# Antibody variants against a Ferrimonas replication region DNA-binding domain

The target was the Ferrimonas protein annotated as Replication region DNA-binding N-term, possibly a single domain of it.

Target sequence: MNQDILLALAKLHHQGHEVTLARLKGAATGRHPMPALIQAIKAYQADPQAVLAQLPLPETPPSPAPQQEDRLAQLERQVALLSARLEALEAKLR

Starting antibody Fv, with heavy and light chains each numbered sequentially: VH: EVQLVESGGGLVQPGGSLRLSCAASGFTVRNHPIHWVRQAPGKGLEWVAYISVSFGGISYADSVKGRFTISADTSKNTAYLQMNSLRAEDTAVYYCARFDYANGKYNFYWGQGTLVTVSS VL: DIQMTQSPSSLSASVGDRVTITCRASQSISSTLAWYQQKPGKAPKLLIYSASSLASGVPSRFSGSRSGTDFTLTISSLQPEDFATYYCQQYFKRPYTFGQGTKVEIK

Predicted starting complex, target first:
């Protein structure tokens, strides 16, 4: 499927618009033959998620989400910072 | 490994507000839509809200439109559900989830849920 | 919105029984239907996706089928760990609606 048509399908789908010929023609950059737009709509209606998966997303190496142990350390650090801030505020309220 | 962890649930009075968080790991919320689904005690599952950061798509169930706001902070890899004007019928366990196609199959990941109780 | 009509709402069965649960979609959803198992206090667990594809780690006694807008989950020989509530979900278009659930209880 043409990448411009695929991007338009993805935009319409994720923004919650019904995929119609008029909307697809308006959303796709450039001119496209009517048979290509109709075929794209048919493919989308058969399995929307499988069609949209053809769109390559930028592959950034996943930042490792903190492992559960790293998450505990992160939370402990946040608690320590909040505790220090509370102590500073309490010192000012004397 | 793909994980979703909800937080921010609790007890709130009718008319109050609460913000739920969905911390994602093993994927980015920038590239993968996040859904919120809720389940009232003893009841079935109800889809609530959706966000796609990459395409700027946001949608809500009619039951929460105008009261709930979904958002995302990609720097924290976290989605949020801001719930305002809460009602007793909003009492539920709230799940965040990822429902999308990758690697030739559908991937359905659910968090553990966070309980929201709206009661006088 | 796409309505998912699930039946029955509950059933009683014995270990070893063949159990059949159905969902009907209010319009065509192709095969974009999932089946979940849920036990009390737990998140739903995926059993079947794409109407008939078995999710990883799910026993082969679970199967799914489609006939038009009618979808069926079958448990060929019910086991003690299968007493739970089952939901269908369409993921064809948002809102991704669920059936009302079927509680499978011990007879």
């Amino acid at each position: 499927m043409n990448q411009d048509i695929l991007l338009a399908l993805a935009k319409l789908h994720h923004q919650g618009h019904e995929v119609t010929l008029a909307r697809l023609k308006g959303a796709a950059t450039g001119r496209h033959p009517m048979p290509a737009l109709i075929q794209a709509i048919k493919a989308y209606q058969a399995d929307p998620q499988a069609v949209l998966a053809q769109l390559p997303l930028p592959e950034t190496p996943p930042s490792p989400a903190p492992q559960q142990e790293d998450r505990l350390a992160q939370l402990e650090r946040q608690v320590a910072l909040l505790s220090a801030r509370l102590e500073a505020l309490e010192a000012k309220l004397r | 490994e793909v994980q979703l962890v909800e937080s921010g649930g609790g007890l709130v009075q009718p008319g109050g507000s609460l913000r739920l968080s969905c911390a994602a790991s093993g994927f980015t919320v920038r590239n993968h839509p996040i859904h919120w689904v809720r389940q009232a005690p003893g009841k079935g599952l109800e889809w609530v809200a959706y966000i796609s950061v990459s395409f700027g798509g946001i949608s809500y169930a009619d039951s929460v439109k105008g009261r709930f706001t979904i958002s995302a902070d990609t720097s924290k890899n976290t989605a949020y559900l801001q719930m305002n004007s809460l009602r007793a019928e909003d009492t539920a366990v709230y799940y965040c989830a990822r429902f999308d196609y990758a690697n030739g199959k559908y991937n359905f990941y659910w968090g553990q849920g966070t309980l929201v109780t709206v009661s006088s | 919105d796409i309505q998912m009509t699930q039946s029955p709402s509950s059933l009683s069965a014995s270990v070893g029984d063949r159990v059949t649960i159905t969902c009907r979609a209010s319009q065509s959803i192709s095969s974009t239907l999932a089946w979940y198992q849920q036990k009390p206090g737990k998140a739903p667990k995926l059993l079947i996706y794409s109407a008939s594809s078995l999710a990883s780690g799910v026993p082969s006694r679970f199967s799914g089928s489609r006939s038009g807008t009618d979808f069926t989950l079958t448990i060929s020989s019910l086991q003690p760990e299968d007493f739970a509530t089952y939901y269908c979900q369409q993921y064809f278009k948002r809102p991704y609606t669920f059936g009302q659930g079927t509680k499978v209880e011990i007879k």

All structures and effects on binding described here are plausible estimates from computation, and none was measured.

## Light R94H

The light R94H mutant was predicted to weaken binding. In the starting design, this CDR-L3 arginine donated hydrogen bonds to the backbone of target H13 and H14 and lay against H14. With histidine, the antibody could not be placed reliably on the target. The shorter side chain may have failed to reach those backbone groups, and the starting design remained the current lead.

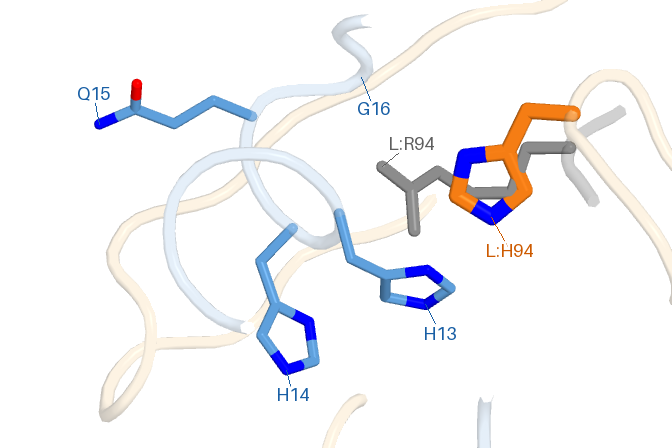
Light R94H overlaid on the earlier pose near target H13 and H14, with the old side chain gray, the new one orange and target residues blue. Only one of the repeated predictions is pictured each time, with dashes for its possible hydrogen bonds; the discussion ignores those that don't recur across predictions.

## Heavy Y50F and light Y91K

Predicted binding weakened when heavy Y50F was combined with light Y91K. Heavy Y50, in CDR-H2, had hydrogen-bonded to target H14 and rested against it, whereas light Y91 only grazed target Q49. Phenylalanine lacks the tyrosine hydroxyl, and lysine brings a charge to the edge of the interface. Either could have mattered, but the modelled complex was too uncertain to say.

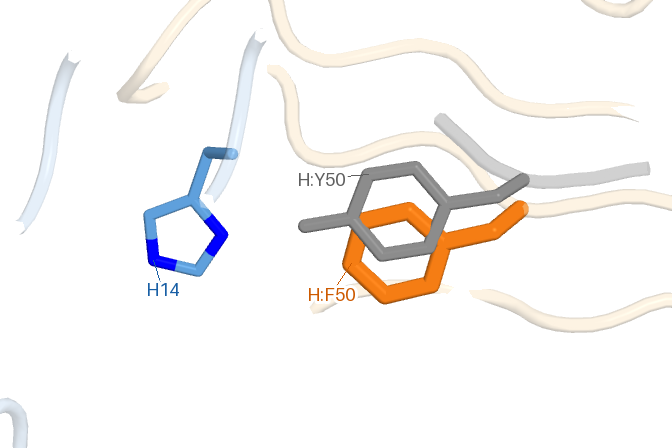
Heavy Y50F overlaid on the earlier pose beside target H14.

## Heavy Y106S

Heavy Y106S left predicted binding about the same and was not kept. The CDR-H3 tyrosine had hydrogen-bonded to target D47 and touched Q49, while serine made no lasting contact. The antibody settled differently, losing some contacts, including the bond from heavy N31 to target P58. In exchange, heavy N103 reached the backbone of target L57, and light T32 and Y91 engaged target Q49, which may have balanced the losses.

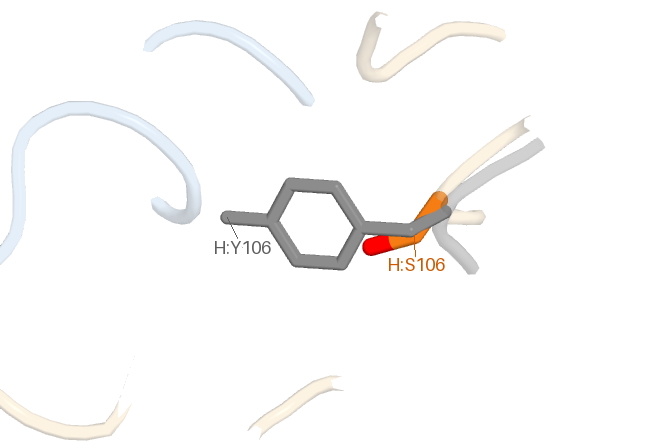
Heavy Y106S with the old binder overlaid on the new pose and no target residue near enough to draw.

## Heavy G26T and G56T

Together, heavy G26T and G56T were predicted to weaken binding. Neither glycine, in CDR-H1 and CDR-H2 respectively, had held a consistent contact with the target, and the mutant gave no dependable complex. The contacts offered no explanation, although a branched threonine can restrict the shapes open to a loop.

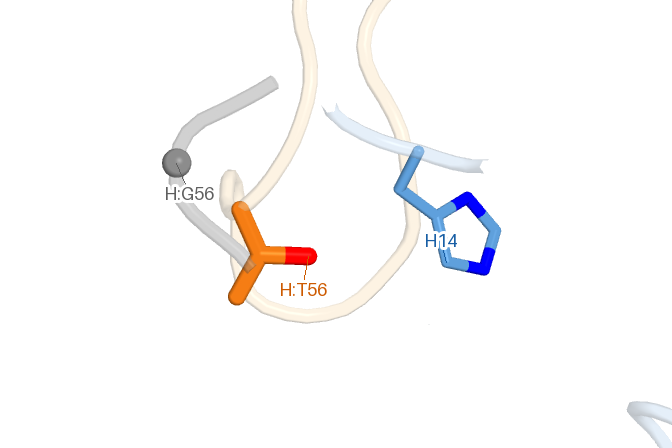
Heavy G56T overlaid on the earlier pose near target H14.

## Light R94L

Light R94L was also expected to weaken binding relative to the current lead. Leucine cannot donate the side-chain hydrogen bonds that arginine made to the backbone of target H13 and H14, and the placement of the antibody became uncertain. In this background, the interface seemed to depend on those bonds.

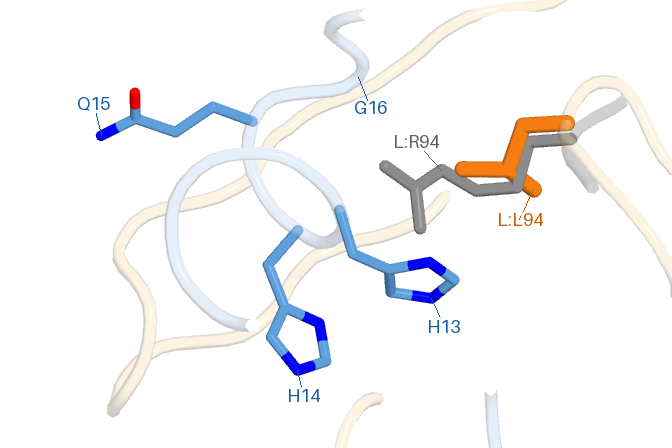
Light R94L overlaid on the earlier pose near target H13 through G16.

## Heavy G57S and light S30L

The mutant carrying heavy G57S and light S30L was predicted to bind more weakly. Heavy G57 had brushed target H14 and Q15, and light S30, in CDR-L1, had touched target A46 and hydrogen-bonded to its backbone. Losing the serine hydroxyl was one possible cause, but no trustworthy complex emerged and the changes could not be judged separately.

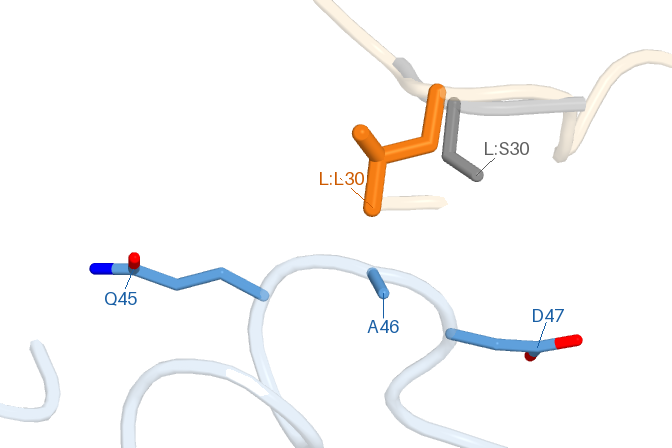
Light S30L overlaid on the earlier pose near target Q45, A46 and D47.

## Heavy N31Y and S54L

Heavy N31Y with S54L was predicted to strengthen binding, and this mutant became the current lead. Heavy N31, in CDR-H1, had hydrogen-bonded to the backbone of target P58, and the tyrosine instead lay across target L57 and P58. In CDR-H2, leucine also reached target L57, where serine had made no regular contact.

Heavy H32 took over the bond to the target P58 backbone, and heavy T28 formed a main-chain hydrogen bond with target E59 and touched P61. Heavy Y106 lost its contact with target Q49. Covering the nonpolar part of this target loop while still bonding to its backbone probably helped, though neither change could be credited alone.

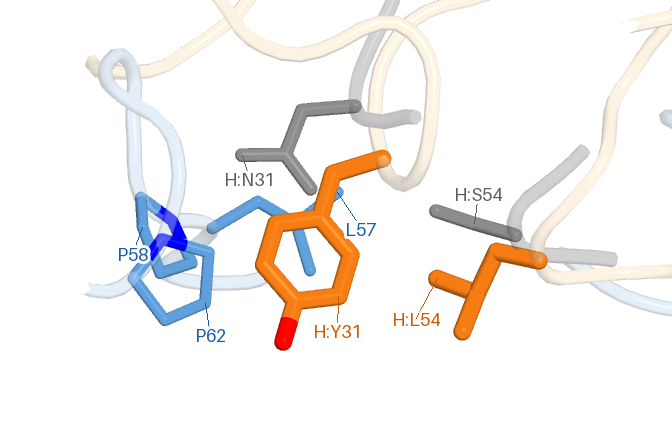
Heavy N31Y and S54L near target L57, P58 and P62.

## Heavy Y101T

A single change, heavy Y101T, was predicted to strengthen binding greatly and was carried forward. The CDR-H3 tyrosine had spread over target Q49, A50 and A53, hydrogen-bonding to Q49 through its own backbone. Threonine bonded to both the backbone and side chain of target Q49 and still touched A53.

Nearby, heavy G104 gained a main-chain bond with target A53, heavy H32 met target L57, and light T32 met target Q49. The smaller residue probably let CDR-H3 settle closer to the helix while offering a well-placed hydroxyl.

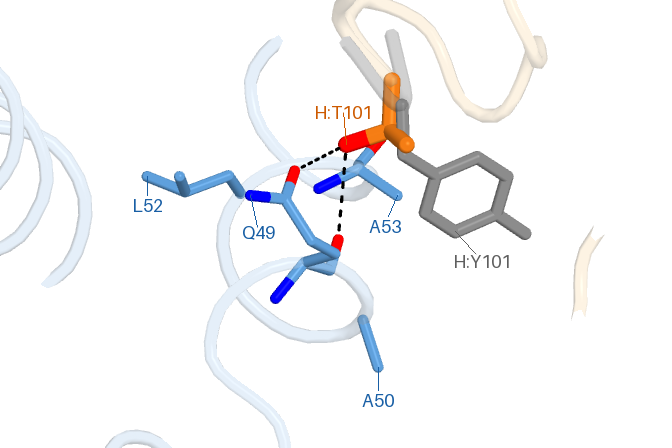
Heavy Y101T beside target Q49, A50, L52 and A53.

## Heavy Y50N and G57S

Combining heavy Y50N and G57S weakened predicted binding sharply. Asparagine lost the tyrosine's hydrogen bond to target H14. The serine, where glycine had only skimmed the surface, bonded to the target H14 backbone and touched Q15. Heavy N103 and light Y96 also gained contacts, but heavy S52, F55 and H32 lost theirs with target H14, L55 and E59, respectively. The new contacts apparently could not make up for the losses.

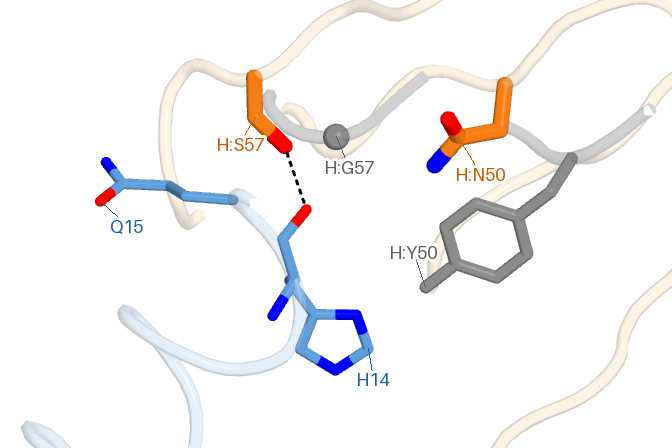
Heavy G57S and Y50N near target H14 and Q15.

## Heavy Y50S and A102F

Heavy Y50S with A102F was predicted to weaken binding severely. Serine did not reach target H14. In CDR-H3, phenylalanine contacted target L57, where alanine had sat loosely near A53, L55 and E59. Meanwhile, target E59 lost its main-chain bond to heavy T28, its contact with heavy H32 and its salt bridge to heavy R98. The added ring may have displaced the target loop, although the missing tyrosine could also have been responsible.

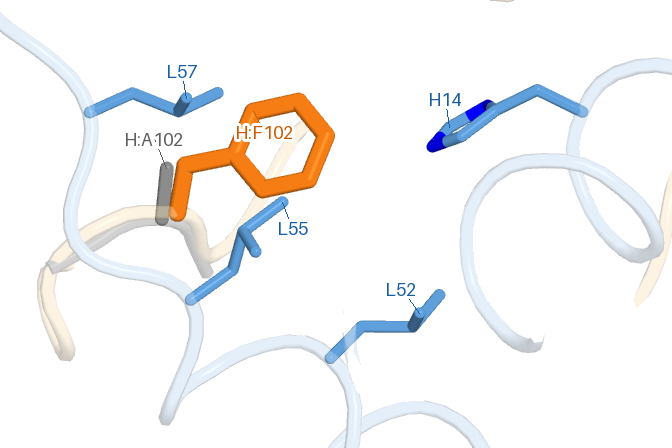
Heavy A102F among target H14, L52, L55 and L57.

## Heavy T101Y and G104L

Restoring tyrosine through heavy T101Y, together with heavy G104L, was predicted to weaken binding. The tyrosine leaned on target Q49 without the threonine's hydrogen bonds or its contact with A53. Leucine lost the glycine's main-chain bond to target A53 and supplied nothing in its place. Both losses fitted the idea that this helix favored a close approach by small residues.

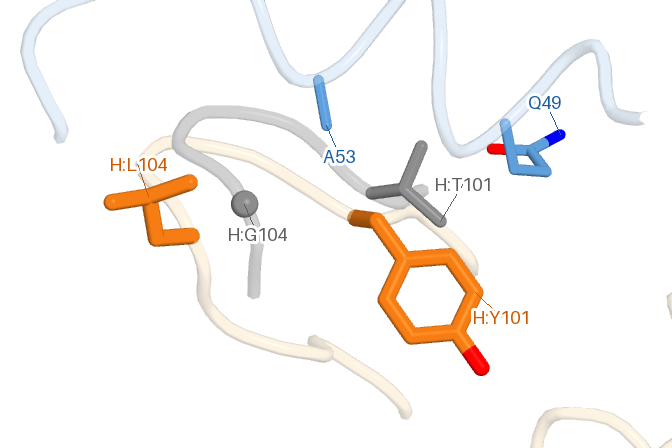
Heavy T101Y and G104L near target Q49 and A53, with the old binder overlaid on the new pose.

## Heavy G26D and N103R

Predicted binding was far weaker with heavy G26D and N103R. Position 26 stayed at the fringe, now placing a negative charge near acidic target E59. Heavy N103 had hydrogen-bonded to the backbone of target L55 and L57 and to E59, whereas arginine merely grazed target A53, L55 and P56. Heavy T101 also lost its bonds to target Q49, and heavy H32 its contact with target L57. A compact amide probably fitted this polar network better than a long, charged side chain, though the aspartate may have contributed.

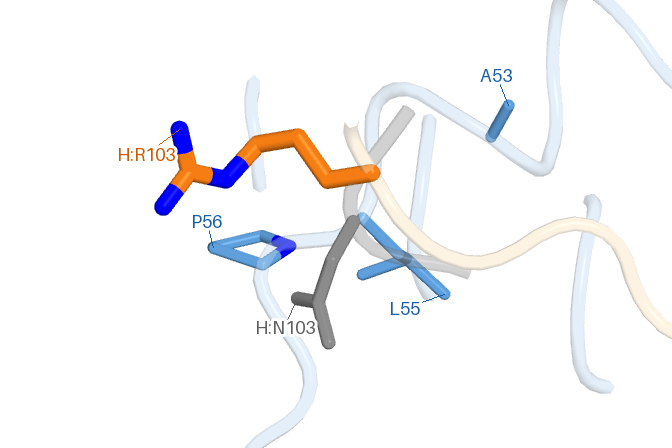
Heavy N103R near target A53, L55 and P56, with the old binder overlaid on the new pose.

## Heavy Y50V and L54E

The heavy Y50V and L54E mutant showed a large predicted weakening of binding. Valine gave up the bond to target H14, and glutamate, a poor partner for a leucine, gave up the contact with target L57. The antibody moved, separating heavy T28 from target P61 and breaking the bond between light R94 and the target H13 backbone. Each change removed a different foothold, so their shares were unclear.

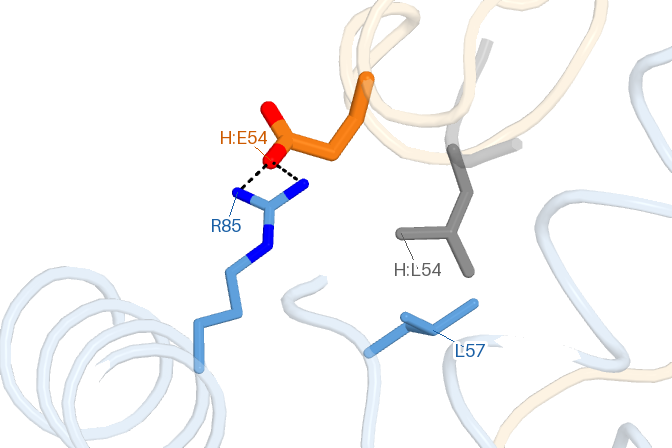
Heavy L54E with target L57 and R85.

## Heavy F27Q and T101W

Heavy F27Q paired with T101W was expected to weaken binding markedly. Tryptophan touched target Q49 and A53 but lacked the threonine's hydrogen bonds, as tyrosine had, and light T32 lost target Q49. Position 27 lay only loosely near target T60 before and after, yet neighboring heavy T28 let go of target E59 and P61. Bulk at 101 and an altered CDR-H1 shape were both plausible causes.

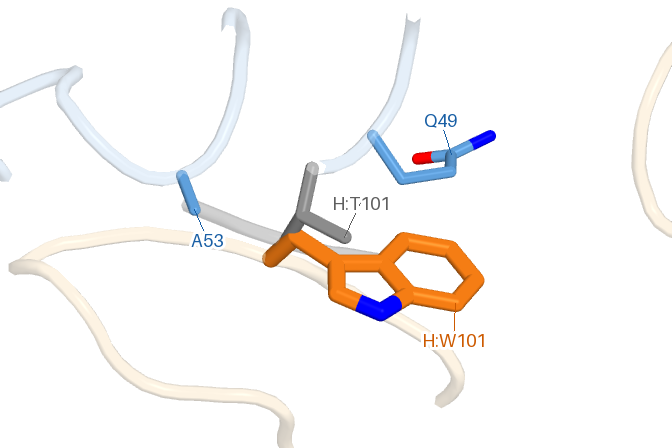
Heavy T101W beside target Q49 and A53, with the old binder overlaid on the new pose.

## Heavy G56E and light R94L

Heavy G56E with light R94L was predicted to strengthen binding, and both changes entered the current lead. The glutamate, like the glycine before it, only brushed target Q15. Leucine gave up the arginine's bonds to the backbone of target H13 and H14 but stayed against H14. Light Y96 now touched and hydrogen-bonded to target H13, and heavy Y50 closed against target H14 as heavy S52 withdrew.

Light R94L alone had weakened predicted binding in the starting design. The stronger heavy-chain interface may since have made the arginine's bonds dispensable, or the glutamate may have helped in a way the contacts did not reveal.

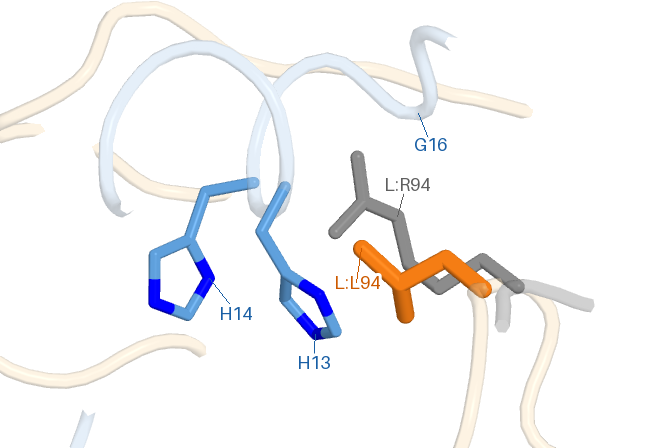
Light R94L near target H13, H14 and G16, with the old binder overlaid on the new pose.

## Heavy P33T and light S30H

Heavy P33T and light S30H together weakened predicted binding. Threonine added a hydrogen bond to target H14, which proline had scarcely touched, and histidine kept the serine's bond to the target A46 backbone while adding surface contact. However, heavy H32, heavy Y50 and light Y96 no longer rested against target E59, H14 and H13, respectively. The proline may have helped hold its neighbors in place, although its effect was not isolated.

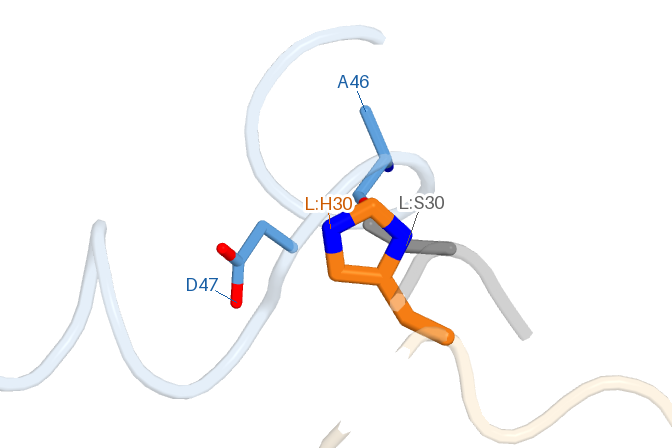
Light S30H beside target A46 and D47.

## Heavy G104R and light Y96N

The heavy G104R and light Y96N mutant was predicted to weaken binding. Arginine lay along target A53 and Q54 but lost the glycine's main-chain bond to A53. Asparagine, probably too short, lost the tyrosine's bonds to target H13 and Q49. Heavy S52 regained contact with target H14, which evidently did not compensate.

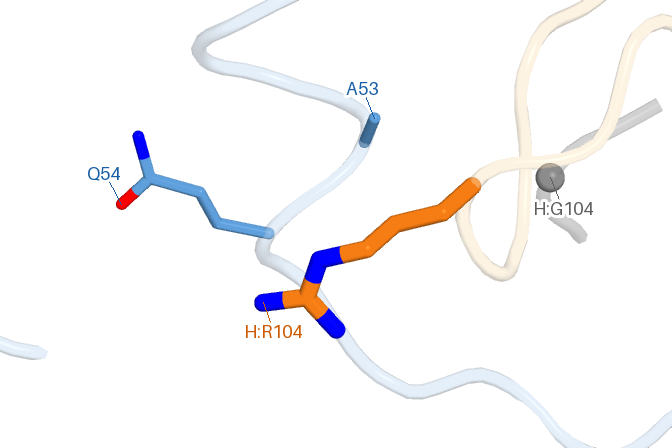
Heavy G104R beside target A53 and Q54.

## Heavy T28S and F55I

With heavy T28S and F55I, binding was predicted to be much weaker. The CDR-H2 phenylalanine had covered target A10, K11, H14 and L55 and bonded to Q15 through its backbone, while isoleucine reached only A10 and H14. Serine lost the threonine's main-chain bond to target E59, which also parted from heavy H32 and R98 as the antibody repositioned. These side chains were chemically similar to the originals but apparently did not reproduce their fit.

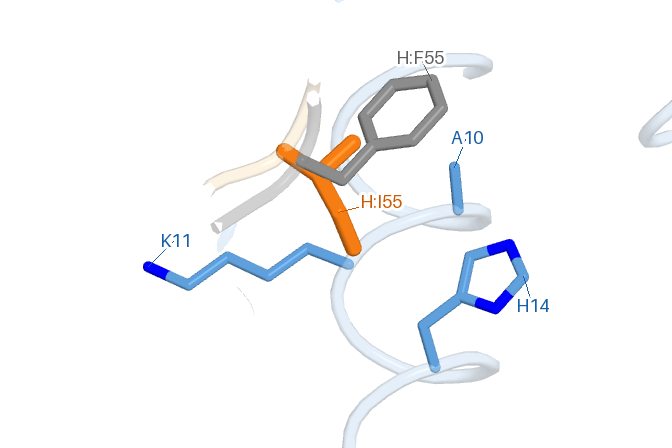
Heavy F55I near target A10, K11 and H14, with the old binder overlaid on the new pose.

## What the target favored

The best design carried heavy N31Y, S54L, G56E and Y101T with light R94L. It was predicted to bind far more strongly than the start, through a confidently modelled interface.

Final sequence: VH: EVQLVESGGGLVQPGGSLRLSCAASGFTVRYHPIHWVRQAPGKGLEWVAYISVLFEGISYADSVKGRFTISADTSKNTAYLQMNSLRAEDTAVYYCARFDTANGKYNFYWGQGTLVTVSS VL: DIQMTQSPSSLSASVGDRVTITCRASQSISSTLAWYQQKPGKAPKLLIYSASSLASGVPSRFSGSRSGTDFTLTISSLQPEDFATYYCQQYFKLPYTFGQGTKVEIK

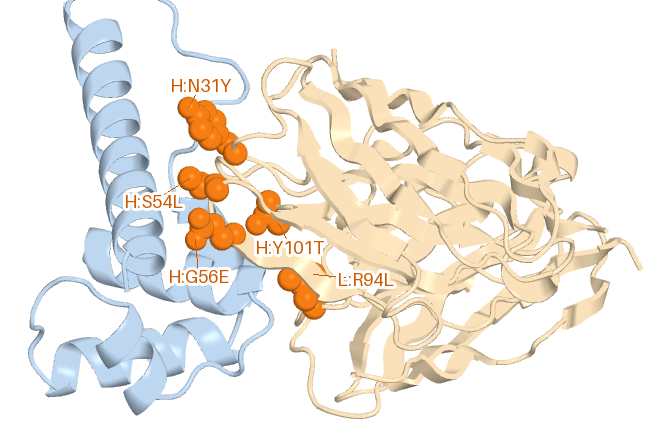
The whole final complex, with the target pale blue, the binder pale orange and side chains that differ from the start as orange spheres.

Around target A10 to Q15, the predictions favored aromatic side chains: a broad phenylalanine at heavy 55, and tyrosines at heavy 50 and light 96 to bond with target H14 and H13. Leucine at light 94 suited this site only in the later background, alongside heavy E56, and light K93 formed a salt bridge with target E18.

Along target A46 to A53, they favored small residues that allowed hydrogen bonding, above all threonine at heavy 101, the only improvement isolated by a single change. Heavy G104 and light S30 bonded to the target backbone, while light T32, Y91 and F92 surrounded target P48 and Q49. On the target loop from L57 to E59, they favored nonpolar cover from heavy Y31 and L54, with polar anchoring by heavy T28, H32, R98 and N103.

The predictions argued against large side chains at heavy 101 to 104, charge at heavy 54, and replacing the aromatics around target H13 and H14, although most of this evidence came from paired changes. New contacts generally failed to help when they came at the cost of the hydrogen bonds and close fit already in place.